# Tuning a helical minibinder against a Bauldia cupin protein

The surface this binder covered, on a cupin domain-containing protein from Bauldia, was mostly loops rich in proline and methionine, together with some helix and a few charged side chains. The binder, a 72-residue minibinder, laid its first helix across that patch and touched one edge with its second.

The target sequence, possibly one domain of the full protein: MSGLKIRRVVTGTSPDGKAMIASDTVLESDGIAMMPGAGFVSIWGADGPQTLPTSGEKPDYTTWFPPAAGYRVEQITIPPSSTPPTPDLDMAEAAAEMNRKLPGLLEHMDPKHPGMHRTDTIDVVYVMSGRCVVELEGGETTDLGPGDILIQNGTRHAWRVPYDEPCTVLSISVGAARNG

The starting binder: SRRERAREVIKRILAALNEFAFDMVVFYVFLKKDGNLEEILEAKRRTIRNFRREMRALIRELREVLASEDDD

The two are predicted to dock like this:
């Protein structure tokens, strides 16, 4: 499934000090065989404090989750849980694809709880379309729909979409220090 | 209707399959790491056991729906 398109407009400061539109781009997600119907778009981010002015060049980063003092802006499409699985999936190839396209994501998953993960981040998650259920590691759940915001303060959780339509969210994650 | 009820059971089967497939890839990644091996293996065994139980129950439920009369 092709992911949603998102237009990204970036401003910057030219060498002569003028404000400008540095880029205007349409981003699309690629598919990931391990998660049919999922969409992941890395929109913007940085691994540390930023200094203005900037030309509008995208900061260098590779990992899906930010380090402390870093951040990520991502669009995520979570498919219906009932989306047919990819046939004949090779585990080694699936892990390799995930590590290339979403570096670090698999390492944050919890092998004892399917779909659950915990990151050293504070996330602002805005539901753009569809509905989803967030399940916390204690079993408590909450249902989210368009216009809702989740503030994820680094708790172990899972995203589920027990509905017929996918759920698309905008996520802004900010790296945080963790004690314990 | 019988068709609608069967479709709902099939959706639950597909969801269980997706979760299992994802978890197996996660186990693959973590089994290659040093340390915690016995804990990861026990979690894998538990996951397989629970998946088998859930799948048997879902398949039984689907058979019952397909054997029932259409009430629409």
């Amino acid at each position: 499934m092709s992911g949603l398109k998102i237009r990204r407009v970036v401003t910057g400061t030219s060498p002569d000090g003028k404000a400008m539109i540095a880029s205007d781009t349409v981003l699309e997600s690629d598919g990931i065989a391990m998660m049919p119907g999922a969409g992941f778009v890395s929109i913007w981010g940085a691994d540390g404090p930023q200094t203005l002015p900037t030309s509008g060049e995208k900061p260098d980063y590779t990992t899906w989750f930010p380090p402390a003092a870093g951040y990520r802006v991502e669009q995520i499409t979570i498919p219906p849980s009932s989306t047919p699985p990819t046939p004949d999936l090779d585990m080694a190839e699936a892990a390799a694809e995930m590590n290339r396209k979403l570096p670090g994501l698999l390492e944050h998953m919890d092998p004892k709880h399917p779909g659950m993960h915990r990151t050293d981040t504070i996330d602002v998650v805005y539901v753009m379309s569809g509905r989803c259920v967030v399940e916390l590691e204690g079993g408590e759940t909450t249902d989210l729909g368009p216009g809702d915001i989740l503030i994820q303060n680094g708790t172990r959780h899972a995203w589920r979409v027990p509905y017929d339509e996918p759920c698309t969210v905008l996520s802004i994650s900010v790296g945080a220090a963790r004690n314990g | 209707s019988r068709r609608e009820r069967a479709r709902e059971v099939i959706k639950r089967i597909l969801a269980a399959l997706n979760e299992f497939a994802f978890d197996m890839v996660v186990f693959y990644v973590f089994l290659k790491k040093d340390g915690n091996l016995e804990e990861i293996l026990e979690a894998k065994r538990r996951t397989i056991r629970n998946f088998r139980r859930e799948m048997r129950a879902l398949i039984r439920e689907l058979r019952e729906v397909l054997a029932s009369e259409d009430d629409d």

Structures and binding changes alike came from a computational model judging predicted interfaces, and none were measured. Each variant was made from the best design so far and compared with it.

## 1. K11V

The K11V change seemed to hurt predicted binding badly. K11, on the binder's first helix, had rested against target S82 and formed a salt bridge with D164. Valine is short and uncharged, so losing that pairing was a plausible cause, although the model could not place this variant reliably enough to tell. K11 stayed.

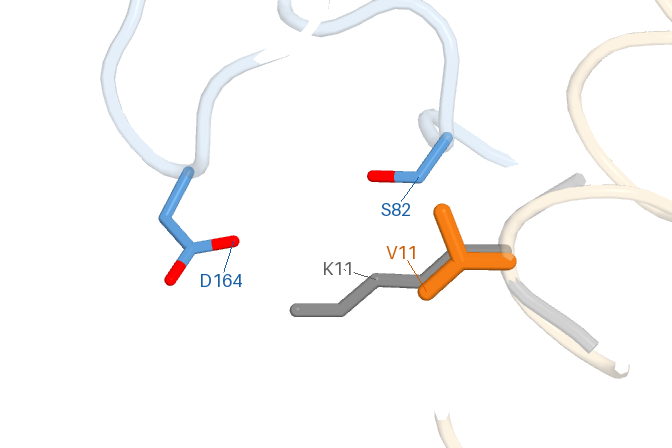
K11V beside target S82 and D164, with the old side chain in gray, the new one in orange and target residues in blue. These views use one predicted model apiece and draw its polar contacts as dashes; a bond that most other predictions lack is treated as absent in the text.

## 2. E19I

The E19I variant was predicted to bind on par with the starting design. On the first helix, E19 had leaned on target P114, whereas isoleucine only grazed R160. Binder V26 also lost touch with target P111, and binder F30 with E107. None of this appeared to matter much, and the mutation was set aside.

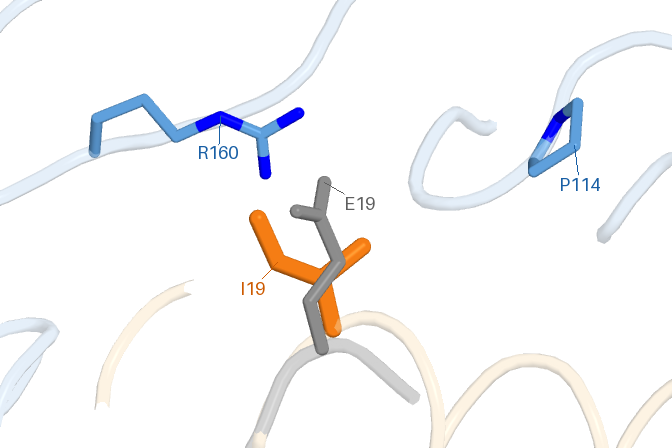
E19I with target P114 and R160.

## 3. D23Y

With D23Y in place, the binder was predicted to outbind the starting design. One helical turn beyond position 19, aspartate had touched only target P114. Tyrosine lay against both P114 and G115 and hydrogen-bonded to the G115 backbone.

Aromatic rings sit well against proline, and glycine leaves its backbone accessible, which probably explained the fit. The gain came even though binder N18 lost its hydrogen bond to the backbone of target S81. D23Y was carried forward.

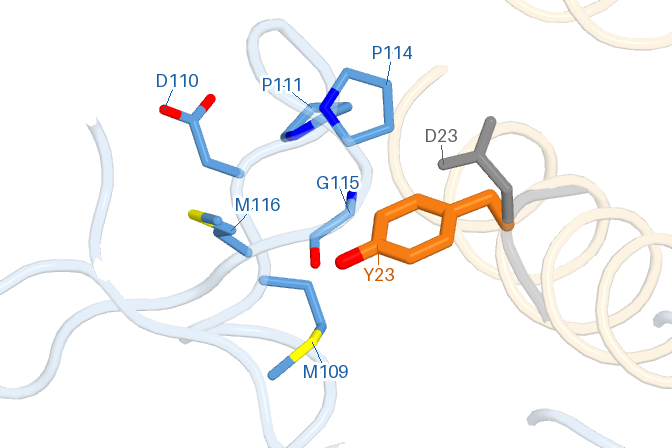
D23Y with the target loop around P111, P114 and G115.

## 4. V29Y

V29Y rendered the binder more potent in the model. Further along the first helix, valine had scarcely reached target A95 and L106. The longer tyrosine settled against L106 and E107 and hydrogen-bonded to E107, while binder F30 gained contact with L106.

A ring with a polar tip seemed well suited to a spot where a leucine adjoined a glutamate. The best design so far became D23Y+V29Y.

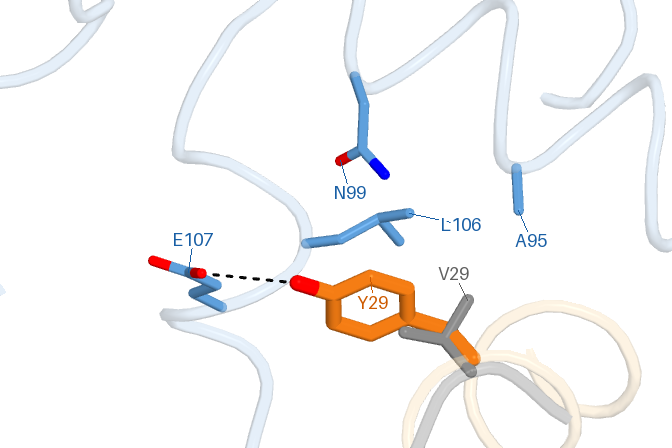
V29Y with target A95, N99, L106 and E107.

## 5. E19L

Compared with the best design so far, E19L came out flat for computed binding. By now binder E19 only brushed target G115, and leucine, like isoleucine before it, merely skimmed R160. This position apparently offered a hydrophobic side chain little to grip, so E19 remained.

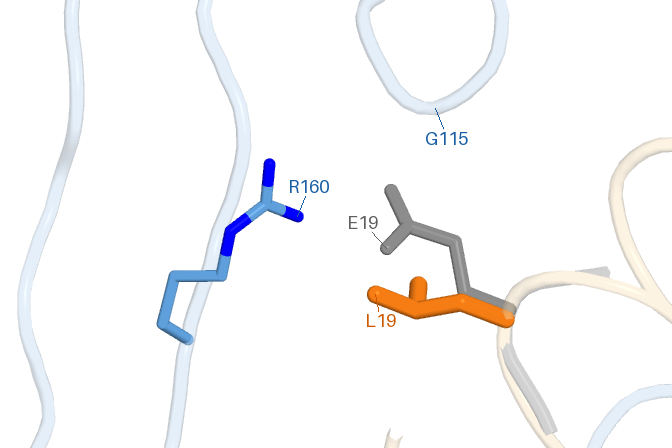
E19L with target G115 and R160.

## 6. E39A

The E39A change seemed to do nothing to predicted binding. E39, on the binder's second helix, had lain against target K112 and formed a salt bridge with it, while alanine made no lasting contact. Exposed salt bridges often add little because water competes for both charges, which may have been the case here. The mutation was not kept.

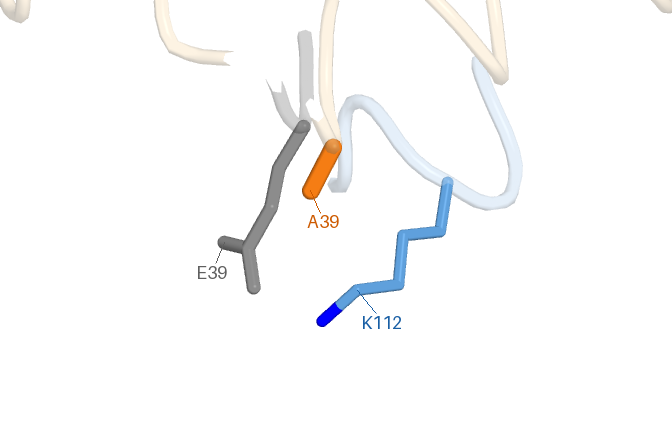
E39A with target K112.

## 7. F30E

Modelled binding of the F30E variant was far weaker than that of the best design so far. From the first helix, the F30 ring had spanned target L106, E107, M109 and P111. Glutamate held on to P111 alone. Losing that broad, largely nonpolar contact probably did the damage, and a negative charge near E107 may have added to it. F30 stayed.

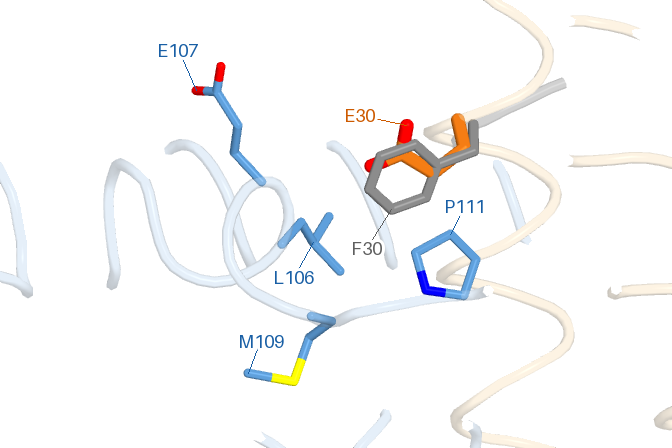
F30E with target L106, E107, M109 and P111.

## 8. I40V

With I40V in place, the binder appeared to match the best design so far in predicted binding. Both side chains reached from the second helix to target P111, so isoleucine's extra carbon seemed dispensable. With nothing gained, I40 was retained.

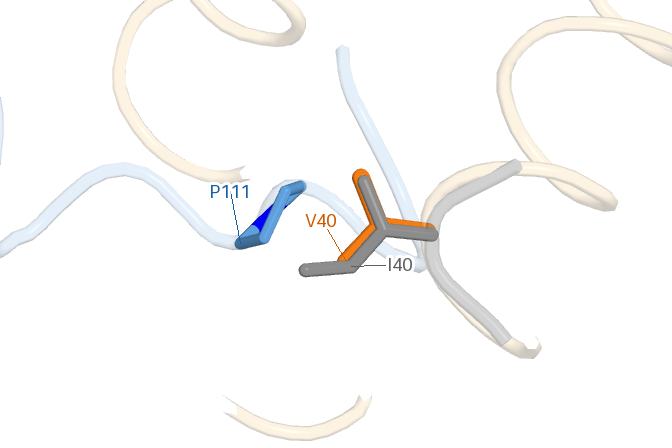
I40V with target P111.

## 9. R7H

R7H left the binder neither more nor less potent in the model. R7, early in the first helix, had formed a salt bridge with target D164, and histidine found no stable partner. Elsewhere, binder Y23 gained a hydrogen bond to the backbone of target P114, and binder F30 slipped off L106.

Those shifts may have balanced out, or binder K11 may have been partner enough for D164. The mutation was dropped.

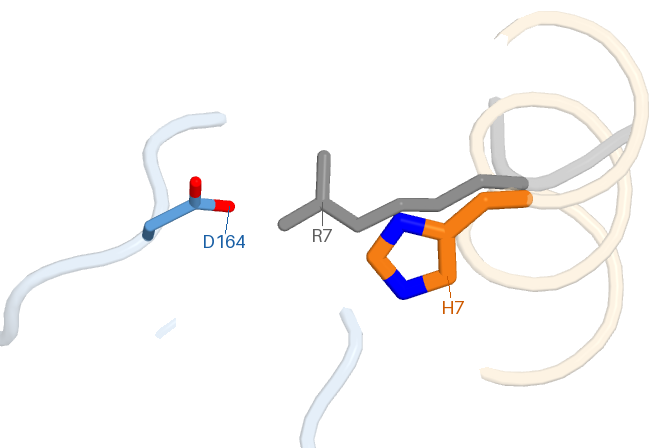
R7H with target D164.

## 10. V25A

Set against the best design so far, V25A was negative for computed binding. V25, on the first helix, had nestled among target M34, M91, A94 and A95, but alanine reached only M34. Binder F27 also lost target P111, and binder F30 lost L106. The smaller side chain likely left this hydrophobic patch underfilled, and V25 stayed.

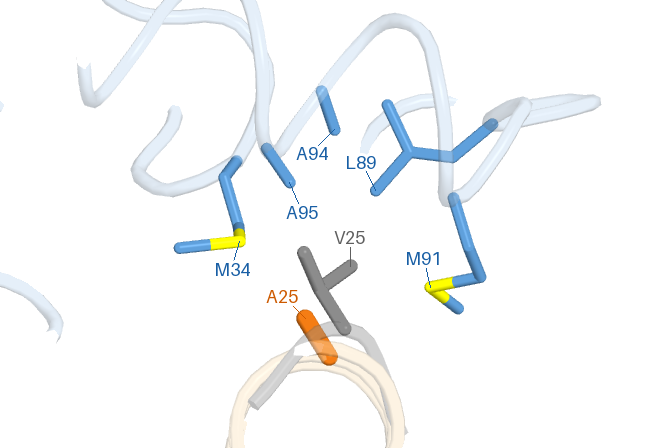
V25A with target M34, L89, M91, A94 and A95.

## 11. V25L

The V25L change seemed to make no difference to predicted binding. Leucine kept all of valine's partners and added target L106. Binder V26 picked up target P114, while binder F22 let go of M35. Taken with the alanine result, this suggested that the site needed filling but that valine was already big enough. V25L was not adopted.

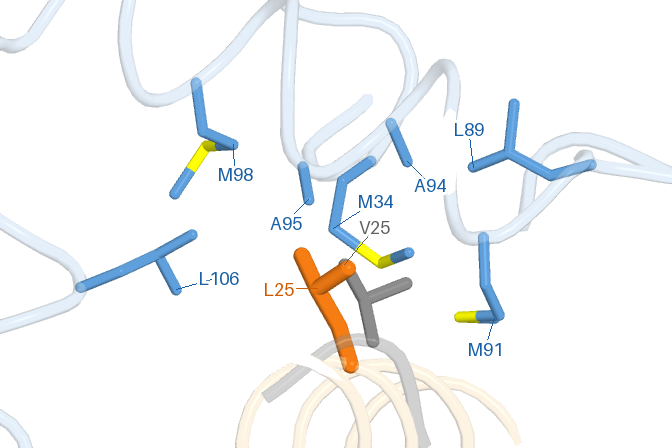
V25L among target residues including M34, M91, A94, A95 and L106.

## 12. Y29H

The Y29H variant was expected to bind about as well as the best design so far. Histidine lay less snugly against target E107 but kept both the hydrogen bond to it and the contact with L106. Binder N18 regained its bond to the target's S81 backbone, binder V25 reached L106, and binder F22 lost M35.

A smaller ring able to donate a hydrogen bond evidently could stand in for tyrosine. Y29 was kept.

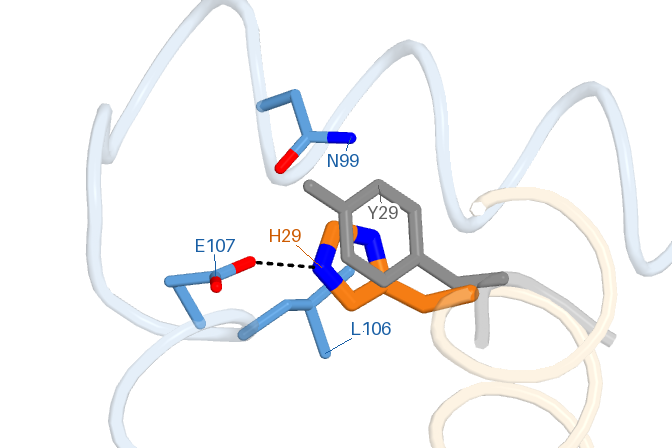
Y29H with target N99, L106 and E107.

## 13. Y29L

With Y29L in place, the binder was predicted to fall far behind the best design so far. Leucine still touched target L106 but no longer engaged E107. Binder F30 lost L106, and binder Y23 gained a hydrogen bond to the target's P114 backbone.

Tyrosine and histidine had both fared better than leucine, and tyrosine had beaten valine. That pointed to a preference for a ring that could hydrogen-bond, though these variants did not separate shape from polarity. Y29 stayed.

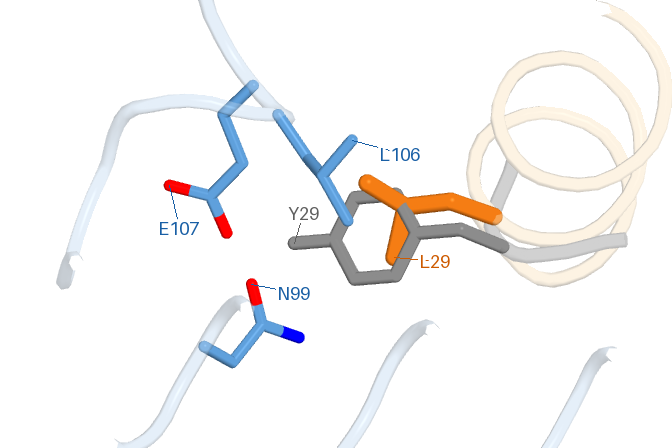
Y29L with target N99, L106 and E107.

## 14. N18R

N18R made the binder more potent, according to the model. Midway along the first helix, asparagine had hydrogen-bonded to the backbone of target T83 and touched P85. Arginine gave up P85 but lay against both P36 and T83, hydrogen-bonding to the backbone of each. Binder Y28 lost contact with target A95.

Arginine's length and multiple hydrogen-bond donors probably let it tie two separate target loops to the binder. The best design so far became N18R+D23Y+V29Y.

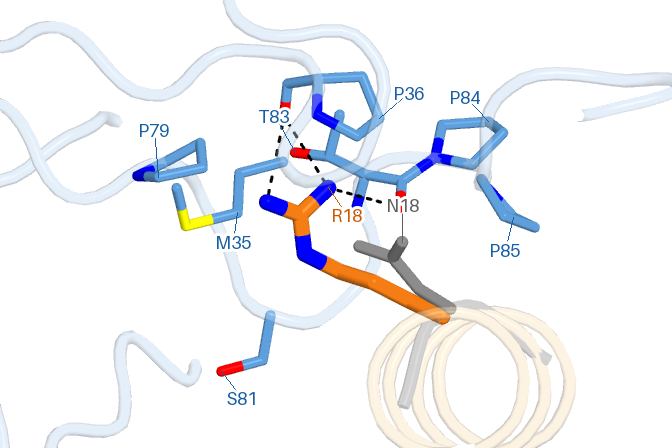
N18R with the target loops around P36, T83 and P85.

## 15. F27Y

Measured by computed binding, F27Y came out level with the best design so far. On the first helix, phenylalanine had touched target P111 and P114, while tyrosine kept only P114. Binder V26 gained P114, and binder R46 lost a hydrogen bond to the backbone of target K112. The added hydroxyl found no bonding partner on the target, and F27 remained.

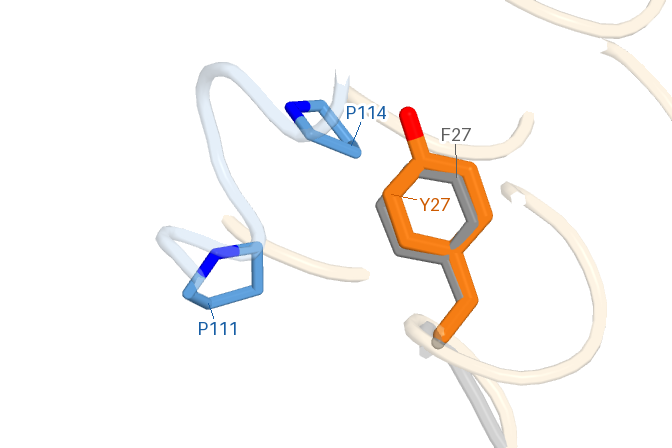
F27Y with target P111 and P114.

## 16. F30L

The F30L change seemed to hurt predicted binding severely. The model found no trustworthy placement for this variant, so it was unclear what became of the ring's contacts with target L106, E107, M109 and P111. Because leucine is nonpolar too, the result suggested that hydrophobicity alone was insufficient and that phenylalanine's broad, flat face mattered. The mutation was rejected.

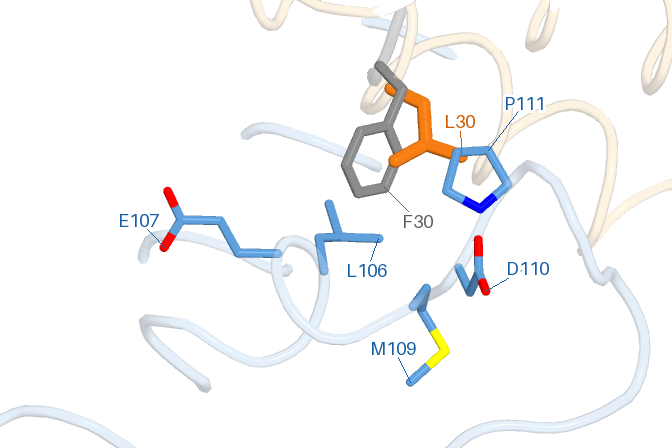
F30L laid onto the earlier design's pose, with target L106, E107, M109, D110 and P111.

## What the target wants

The best design overall was N18R+D23Y+V29Y. It was predicted to bind far better than the starting design, with a confidently modelled interface.

Its sequence: SRRERAREVIKRILAALREFAFYMVVFYYFLKKDGNLEEILEAKRRTIRNFRREMRALIRELREVLASEDDD

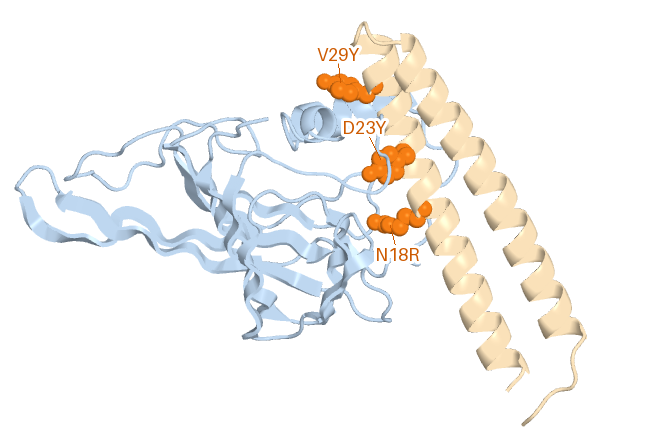
The final complex, with the target in pale blue, the binder in pale orange and the side chains that differ from the start as orange spheres.

The predictions favored an interface carried by the binder's first helix. They preferred lysine at position 11 near target D164, arginine at 18 reaching the backbones of P36 and T83, and tyrosine at 23 against P114 and G115. Position 25 called for valine or leucine in the patch around target M34 and M91, and position 30 for phenylalanine across the stretch from L106 to P111. Position 29 suited tyrosine or histidine beside target L106 and E107, although the hydrogen bond to E107 was absent from the final model and may not be the whole explanation.

Binder positions 7, 19, 27, 39 and 40 tolerated the substitutions tried, without a predicted gain. The changes to avoid, by these predictions, were valine in place of the lysine at 11, alanine at 25, a purely aliphatic side chain at 29, and replacing the ring at 30 with either glutamate or leucine.